How can an antibody grip a surface where acidic and basic side chains mingle across helix, strand and loop? Burying such polar groups costs them their bonds to water. That is the problem posed by this site on a DUF5348 domain-containing protein from Bacillota.

Target: MKMEIVHEQLKRWGELVIRTEGGQTFELHLGDTTFDYEKRVFSFRASGAEFVIDGDCVESIEMHFSGVED

Starting antibody Fv: VH: EVQLQQSGPVLVKPGASVKISCKASGYTISNFSMHWVRQSNGKSLEWIGRIIPSSGSTSYKHNFKDKASLTVDKSSSTAYMELHSLTSEDSAVYYCARNNLGYWGQGTTLTVSS VL: QAVVTQESALTTSPGETVTLTCRSSTGALTRSHDINWVQEKPDHLFTGLIAGTDYRFPGVPARFSGSLIGDKAALTITGAQTEDEAIYFCALLQNKGVVFGGGTKLTVL

The two are predicted to dock like this:
């Protein structure tokens, strides 16, 4: 899916669990994830490392309902 | 409905520690990160830090990394902030706010006085 | 480190359109930035209005909208109402944490 869709959902939910086409799973948080629209990548830090991910490689998004908001 | 209920006001002496609670209801606390923010006299807001309850991972503003400790008790649906080595400069109203700052607690007034 | 700047105060009238702005000292705000807007009403009642520059939270009246205008983030109230009198904070969300603006006191007369 397009990086814009990932960003739009992250704005709505504040955090997401994404799955890449390569089968990797990542937890994203609004503010901690930087979207670069010129390079078409997004980046974040986890476990003492920085991850740079192909922005258009996300296969699925998981988000948690908060009861009454959804 | 989503609610964040904070513990009551606290009066302590300089050098003390305090633990402020933020009880979440209407959602599963482990599904969303929690931010902590303070408001000082002059109406300014200052971000303190954030906890990701699923992993226990924390992030703090640099000047708070030795001042604040964030935890979550999933079984009681309660987030905590412990503040250490308090001075009068720490007197403020402290808030918890859910992940993208949509829902806020009612605030906890902390007064540090000799 | 970023400094986030807002108008200190604005006055409007019921039914008018008013725009509050939010500027960063480090440069232009673009679609790669995320700006939240938060409302404070009397007795320290905080409510989130906008996340990620333009997403309106559920339950927030449709008269509130977030956008980018030039190099700034903006909160627009289209048809202001007397209950919109409040203090409005913008927040720049970054990898290093959250930076709040000083807040804009909106008066509706």
């Amino acid at each position: 899916m397009k990086m814009e869709i990932v960003h739009e959902q992250l704005k709505r939910w504040g955090e997401l669990v994404i799955r890449t086409e390569g089968g990797q799973t990542f937890e994203l948080h609004l503010g901690d994830t930087t979207f670069d629209y010129e390079k078409r990548v997004f980046s974040f830090r986890a476990s003492g490392a920085e991850f740079v991910i192909d922005g258009d490689c996300v296969e699925s998004i998981e988000m948690h309902f908060s009861g009454v908001e959804d | 409905e989503v609610q964040l209920q904070q513990s009551g006001p606290v009066l302590v002496k300089p050098g003390a520690s305090v633990k402020i609670s933020c009880k979440a209801s209407g959602y599963t606390i482990s599904n969303f990160s929690m931010h902590w923010v303070r408001q000082s006299n002059g109406k300014s807001l200052e971000w303190i830090g954030r906890i990701i309850p699923s992993s226990g991972s924390t992030s703090y503003k640099h000047n708070f990394k030795d001042k604040a400790s964030l935890t979550v008790d999933k079984s009681s649906s309660t987030a905590y902030m412990e503040l250490h080595s308090l001075t009068s400069e720490d007197s403020a109203v402290y808030y918890c706010a859910r992940n993208n700052l949509g829902y806020w607690g009612q605030g906890t007034t902390l007064t540090v006085s000799s | 480190q970023a400094v986030v700047t807002q108008e200190s105060a604005l006055t409007t009238s019921p039914g008018e359109t008013v725009t509050l702005t939010c500027r960063s000292s480090t440069g232009a705000l673009t679609r790669s930035h995320d700006i939240n807007w938060v409302q404070e009403k009397p007795d320290h009642l905080f409510t989130g209005l906008i996340a990620g520059t333009d997403y309106r939270f559920p339950g927030v009246p449709a008269r509130f909208s977030g956008s980018l205008i030039g190099d700034k983030a903006a909160l627009t109230i289209t048809g202001a109402q007397t209950e919109d009198e409040a203090i409005y904070f913008c927040a720049l969300l970054q990898n290093k944490g959250v930076v709040f603006g000083g807040g804009t006191k909106l008066t509706v007369l």

Every structure and shift in binding described here is computed, not measured. H: and L: mark the binder's heavy and light chains, and unprefixed residues are the target's. Numbering is sequential along each chain. The reference is the best design so far, initially the starting Fv.

## Design 1

What does H:G26Y/H:N100D do?

Prediction: Predicted affinity falls. In CDR-H3, H:N100 hydrogen-bonds to the backbone of K11 and R12. Aspartate loses both bonds, probably because it cannot donate to carbonyls. The CDR-H1 tyrosine only grazes S66 through V68, and its share is unknown.

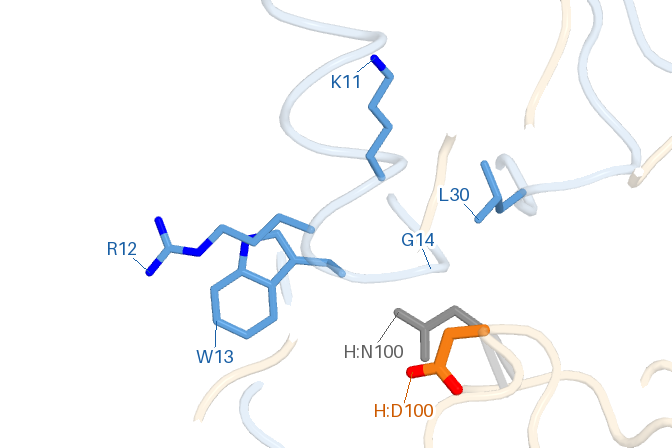
H:N100D near K11, R12 and G14, with the old side chain gray, the new orange and target residues blue. Throughout, dashed lines are the polar contacts of just the one model drawn; the text goes by what most predictions agree on, which may be fewer bonds.

## Design 2

How does H:N31L/H:I52Y fare?

Prediction: Predicted affinity is essentially unchanged, so the reference stays. Leucine in CDR-H1 rests against H64 as asparagine does. Tyrosine in CDR-H2 keeps the H29 contact and adds a hydrogen bond to D32, without net benefit.

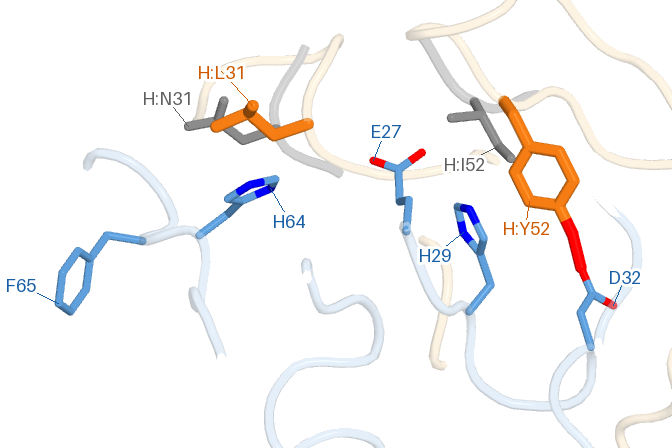
H:N31L/H:I52Y near H29, D32 and H64.

## Design 3

What follows from L:S32M/L:P58N?

Prediction: The pair is computed to be unfavorable. In CDR-L1, L:S32 hydrogen-bonds to the F35 backbone, while methionine finds no lasting contact. The missing hydroxyl may be responsible, although L:N58, which brushes D70, could contribute.

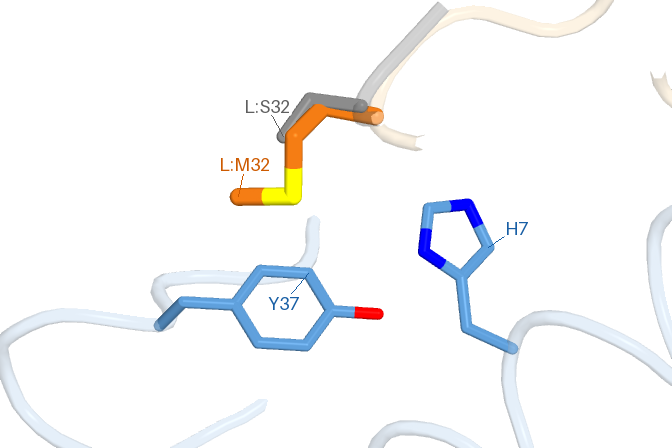
L:S32M near H7 and Y37, with the old binder overlaid on the new pose.

## Design 4

What about H:S33K/L:S32V?

Prediction: Predicted affinity falls sharply. The reference bonds to E15 through H:S33 and to F35 through L:S32, but the variant cannot be placed reliably. Long lysine or branched valine may crowd a space that fits serine.

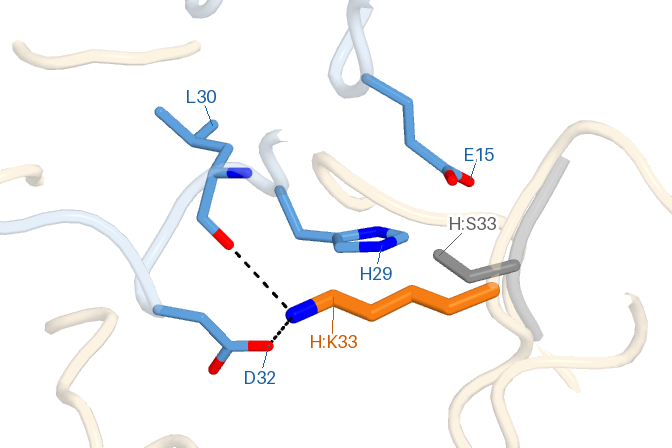
H:S33K near E15, H29 and D32.

## Design 5

How does H:N100Q/L:K96A compare?

Prediction: Predicted affinity rises, and this becomes the reference. Glutamine keeps the backbone bonds to K11 and R12 and adds packing against W13, suggesting that a longer amide fits well. In CDR-L3, lysine has no stable contact, whereas L:A96 bonds backbone to backbone with G31. Neither change can be credited alone.

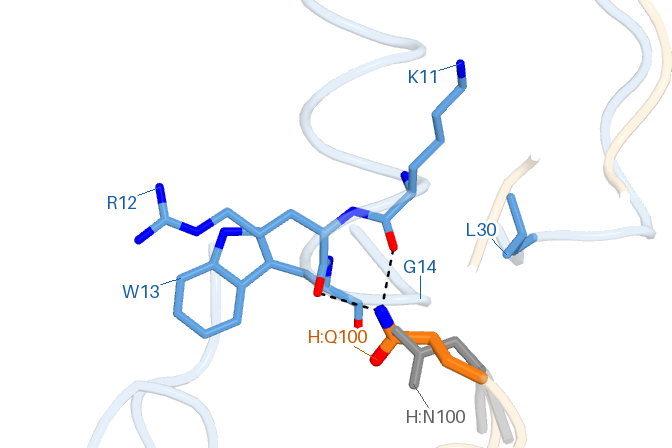
H:N100Q near K11, R12 and W13.

## Design 6

What does H:N31R/L:V98I do?

Prediction: Predicted affinity is much lower. H:N31 lies against H64 and hydrogen-bonds to it, while L:V98 in CDR-L3 has no regular target partner. The variant's pose is too uncertain to reveal a cause.

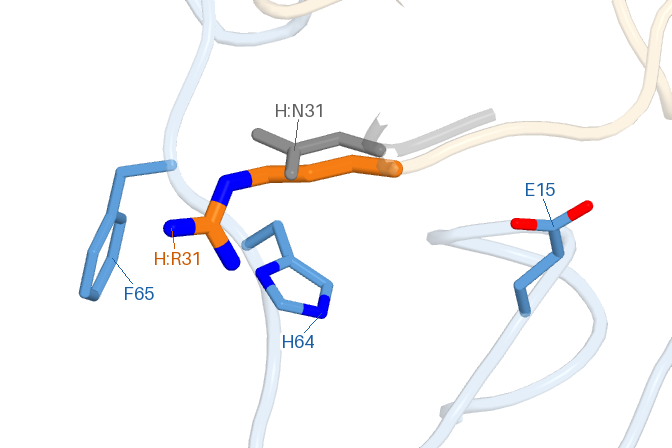
H:N31R near E15, H64 and F65, overlaid on the reference pose.

## Design 7

And H:N31R alone?

Prediction: It is computed to be strongly unfavorable, again without a dependable pose. Arginine therefore suffices for the loss in this reference, perhaps because its bulk cannot settle beside H64 among the present neighbors.

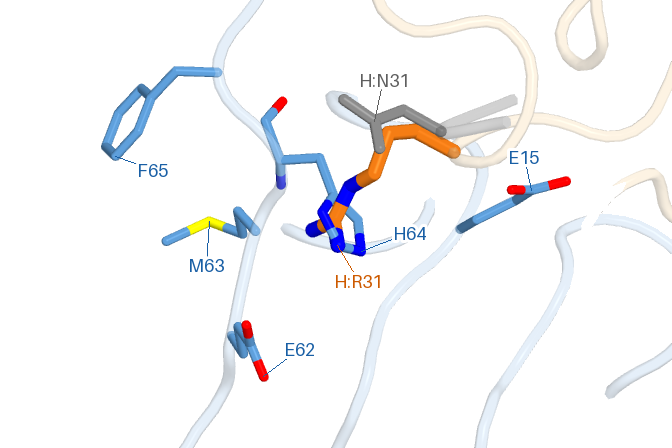
H:N31R near E15, E62 and H64, overlaid on the reference pose.

## Design 8

What comes of H:I52R/L:Y55F?

Prediction: Predicted affinity is lower. Arginine retains the packing against H29, adding a hydrogen bond there and a salt bridge to D32. Phenylalanine in CDR-L2 still meets K11 and R12. These contacts do not explain the decline.

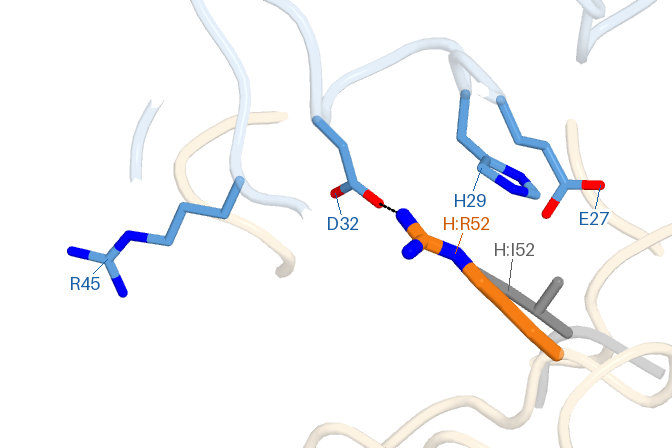
H:I52R near E27, H29 and D32.

## Design 9

How does L:D34K/L:A51G fare?

Prediction: Predicted affinity falls steeply. L:D34 in CDR-L1 hydrogen-bonds to H7 and touches L30, while framework L:A51 skims K11 and L30. No convincing complex emerges for the variant. Charge reversal may break the H7 bond, and glycine may loosen the framework.

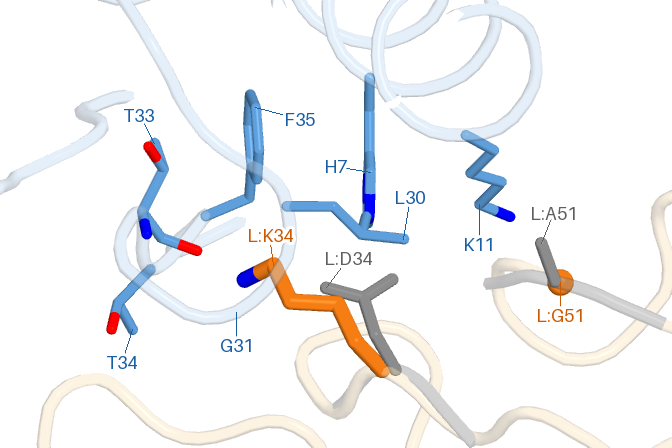
L:D34K/L:A51G near H7, K11 and L30, overlaid on the reference pose.

## Design 10

What about H:N99G/L:S32A?

Prediction: The pair is computed to be highly unfavorable. The original residues bond to target backbone, H:N99 at G14 and L:S32 at F35. Removing both polar groups plausibly explains why the variant has no well-defined placement.

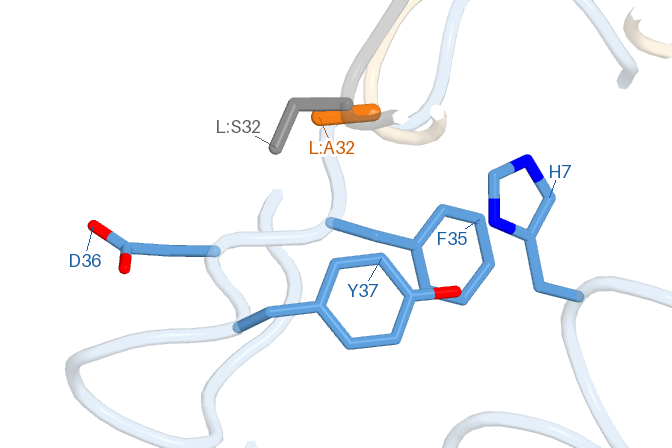
L:S32A near F35 and Y37, overlaid on the reference pose.

## Design 11

What does L:G52R/L:L93E do?

Prediction: Predicted affinity is far lower. In the reference, the L:G52 backbone bonds to K11 and L:L93 leans on L30. The variant docks differently, with arginine against F65 and glutamate bonding through its backbone to H29, close to the like-charged E15 and E27. Added bulk or charge may disfavor the original arrangement.

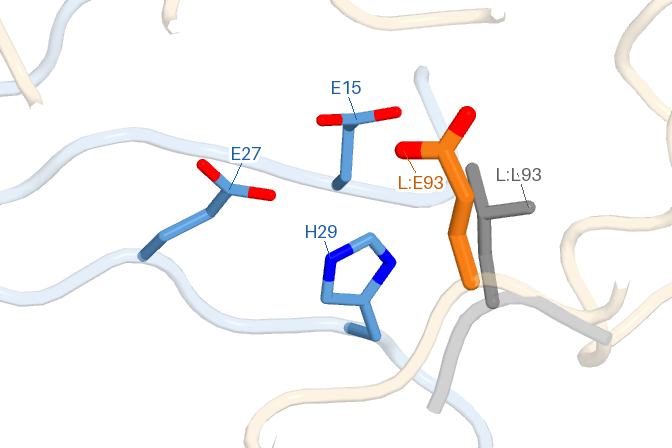
L:L93E near E15, E27 and H29, with the old binder overlaid on the new pose.

## Design 12

What happens with L:Y55F alone?

Prediction: Predicted affinity holds about level, and the reference keeps tyrosine. Either ring lies against K11 and R12, so the hydroxyl seems dispensable. This points to H:I52R as the liability in design 8, possibly through the cost of burying its charge.

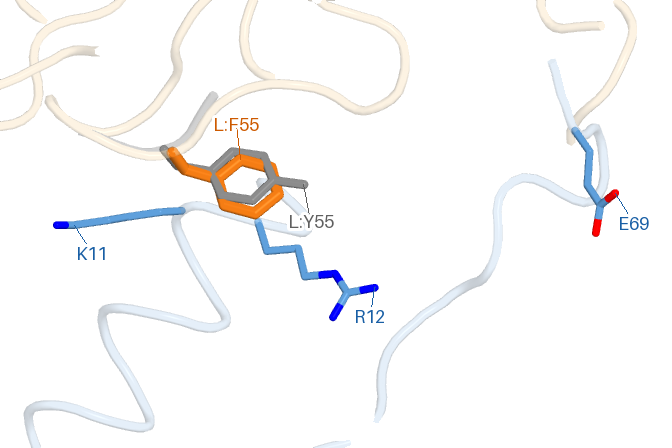
L:Y55F near K11, R12 and E69.

## Design 13

How does H:N99H/L:L93Y compare?

Prediction: Predicted affinity falls a long way. Rings replace the asparagine bonded to G14 and the leucine touching L30. They may be too large, but there is no trustworthy pose to confirm it.

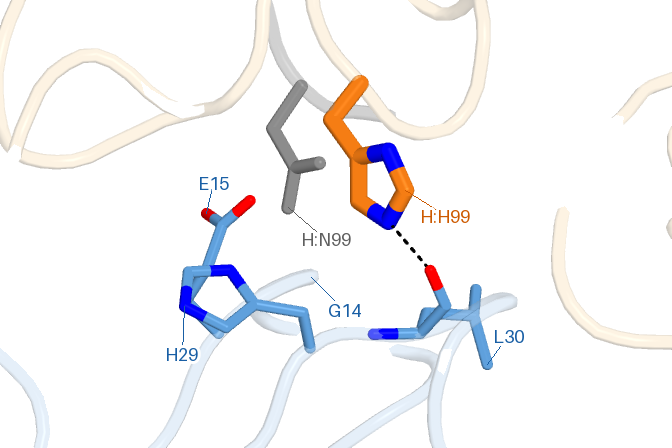
H:N99H near G14, E15 and L30.

## Design 14

What follows from H:F32N/H:S33A?

Prediction: Predicted affinity is higher, and both CDR-H1 changes enter the reference. Phenylalanine's packing against S66 and serine's bonds to E15 give way to light touches: asparagine with W13, E15 and S66, alanine with H29. The contacts leave this gain unexplained.

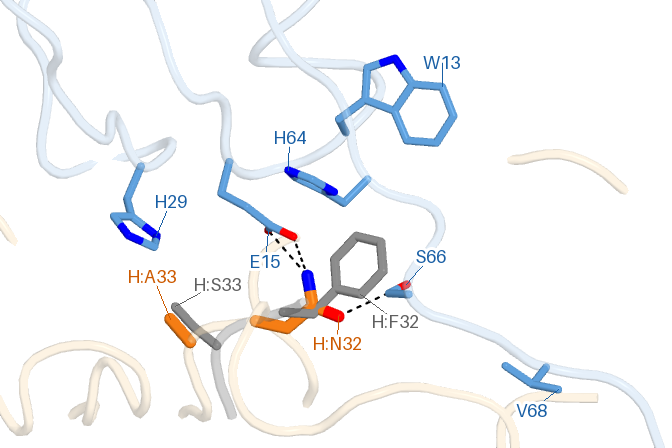
H:F32N/H:S33A near W13, E15, H29 and S66.

## Design 15

What about H:I52N/L:A96K?

Prediction: This is computed to be very unfavorable. The reference has H:I52 against H29 and L:A96 bonded to G31, while the variant's position is unresolved. Since the starting Fv docks with L:K96, suspicion falls on the smaller, polar H:N52, though it is not tested alone.

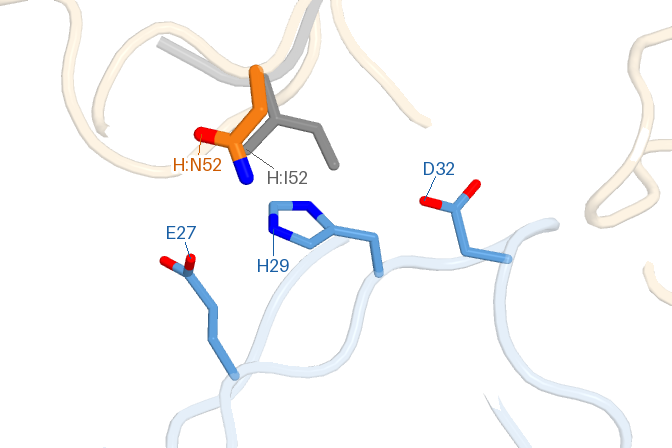
H:I52N near E27, H29 and D32, overlaid on the reference pose.

## Design 16

What does H:N31R do in the current reference?

Prediction: Predicted affinity rises, and the change is kept. Asparagine now only grazes E15, H64 and F65. Arginine extends along E15, V17, E27 and H64, forming a salt bridge with E27 and a hydrogen bond to H64. Only H:F32N/H:S33A separates this from design 7, so those smaller neighbors may give arginine room to reach the acidic patch.

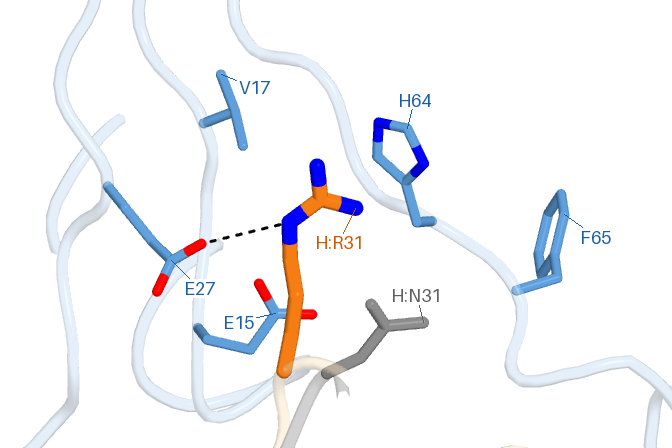
H:N31R near E15, V17, E27 and H64.

## What this target wants

Design 16 is the best overall, carrying H:N31R/H:F32N/H:S33A/H:N100Q/L:K96A. Its predicted affinity is far higher than the starting Fv's, and its interface is modelled with confidence.

Final Fv: VH: EVQLQQSGPVLVKPGASVKISCKASGYTISRNAMHWVRQSNGKSLEWIGRIIPSSGSTSYKHNFKDKASLTVDKSSSTAYMELHSLTSEDSAVYYCARNQLGYWGQGTTLTVSS VL: QAVVTQESALTTSPGETVTLTCRSSTGALTRSHDINWVQEKPDHLFTGLIAGTDYRFPGVPARFSGSLIGDKAALTITGAQTEDEAIYFCALLQNAGVVFGGGTKLTVL

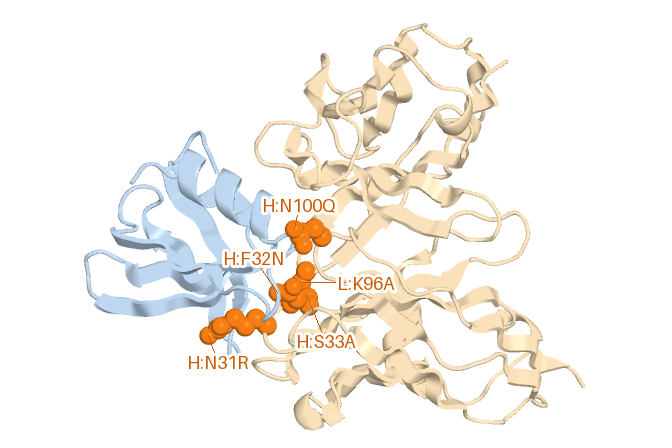
The final complex, with the target pale blue, the binder pale orange and changed side chains as orange spheres.

The predictions favor neutral hydrogen-bonding groups facing target backbone: an amide at H:100 for K11 and R12, with glutamine best in combination with L:A96. Paired changes also argue for keeping H:N99, L:S32, L:D34, L:G52 and L:L93.

Packing appears best served by isoleucine or tyrosine at H:52 against H29, and an aromatic ring at L:55 against K11 and R12. Arginine at H:31 is favored for reaching E27, but only alongside H:N32 and H:A33.

The predictions discourage aspartate at H:100, arginine or asparagine at H:52, nonpolar replacements for L:S32, and added bulk or charge at L:52 and L:93. A new salt bridge alone does not ensure higher predicted affinity, so judge each side chain together with its neighbors.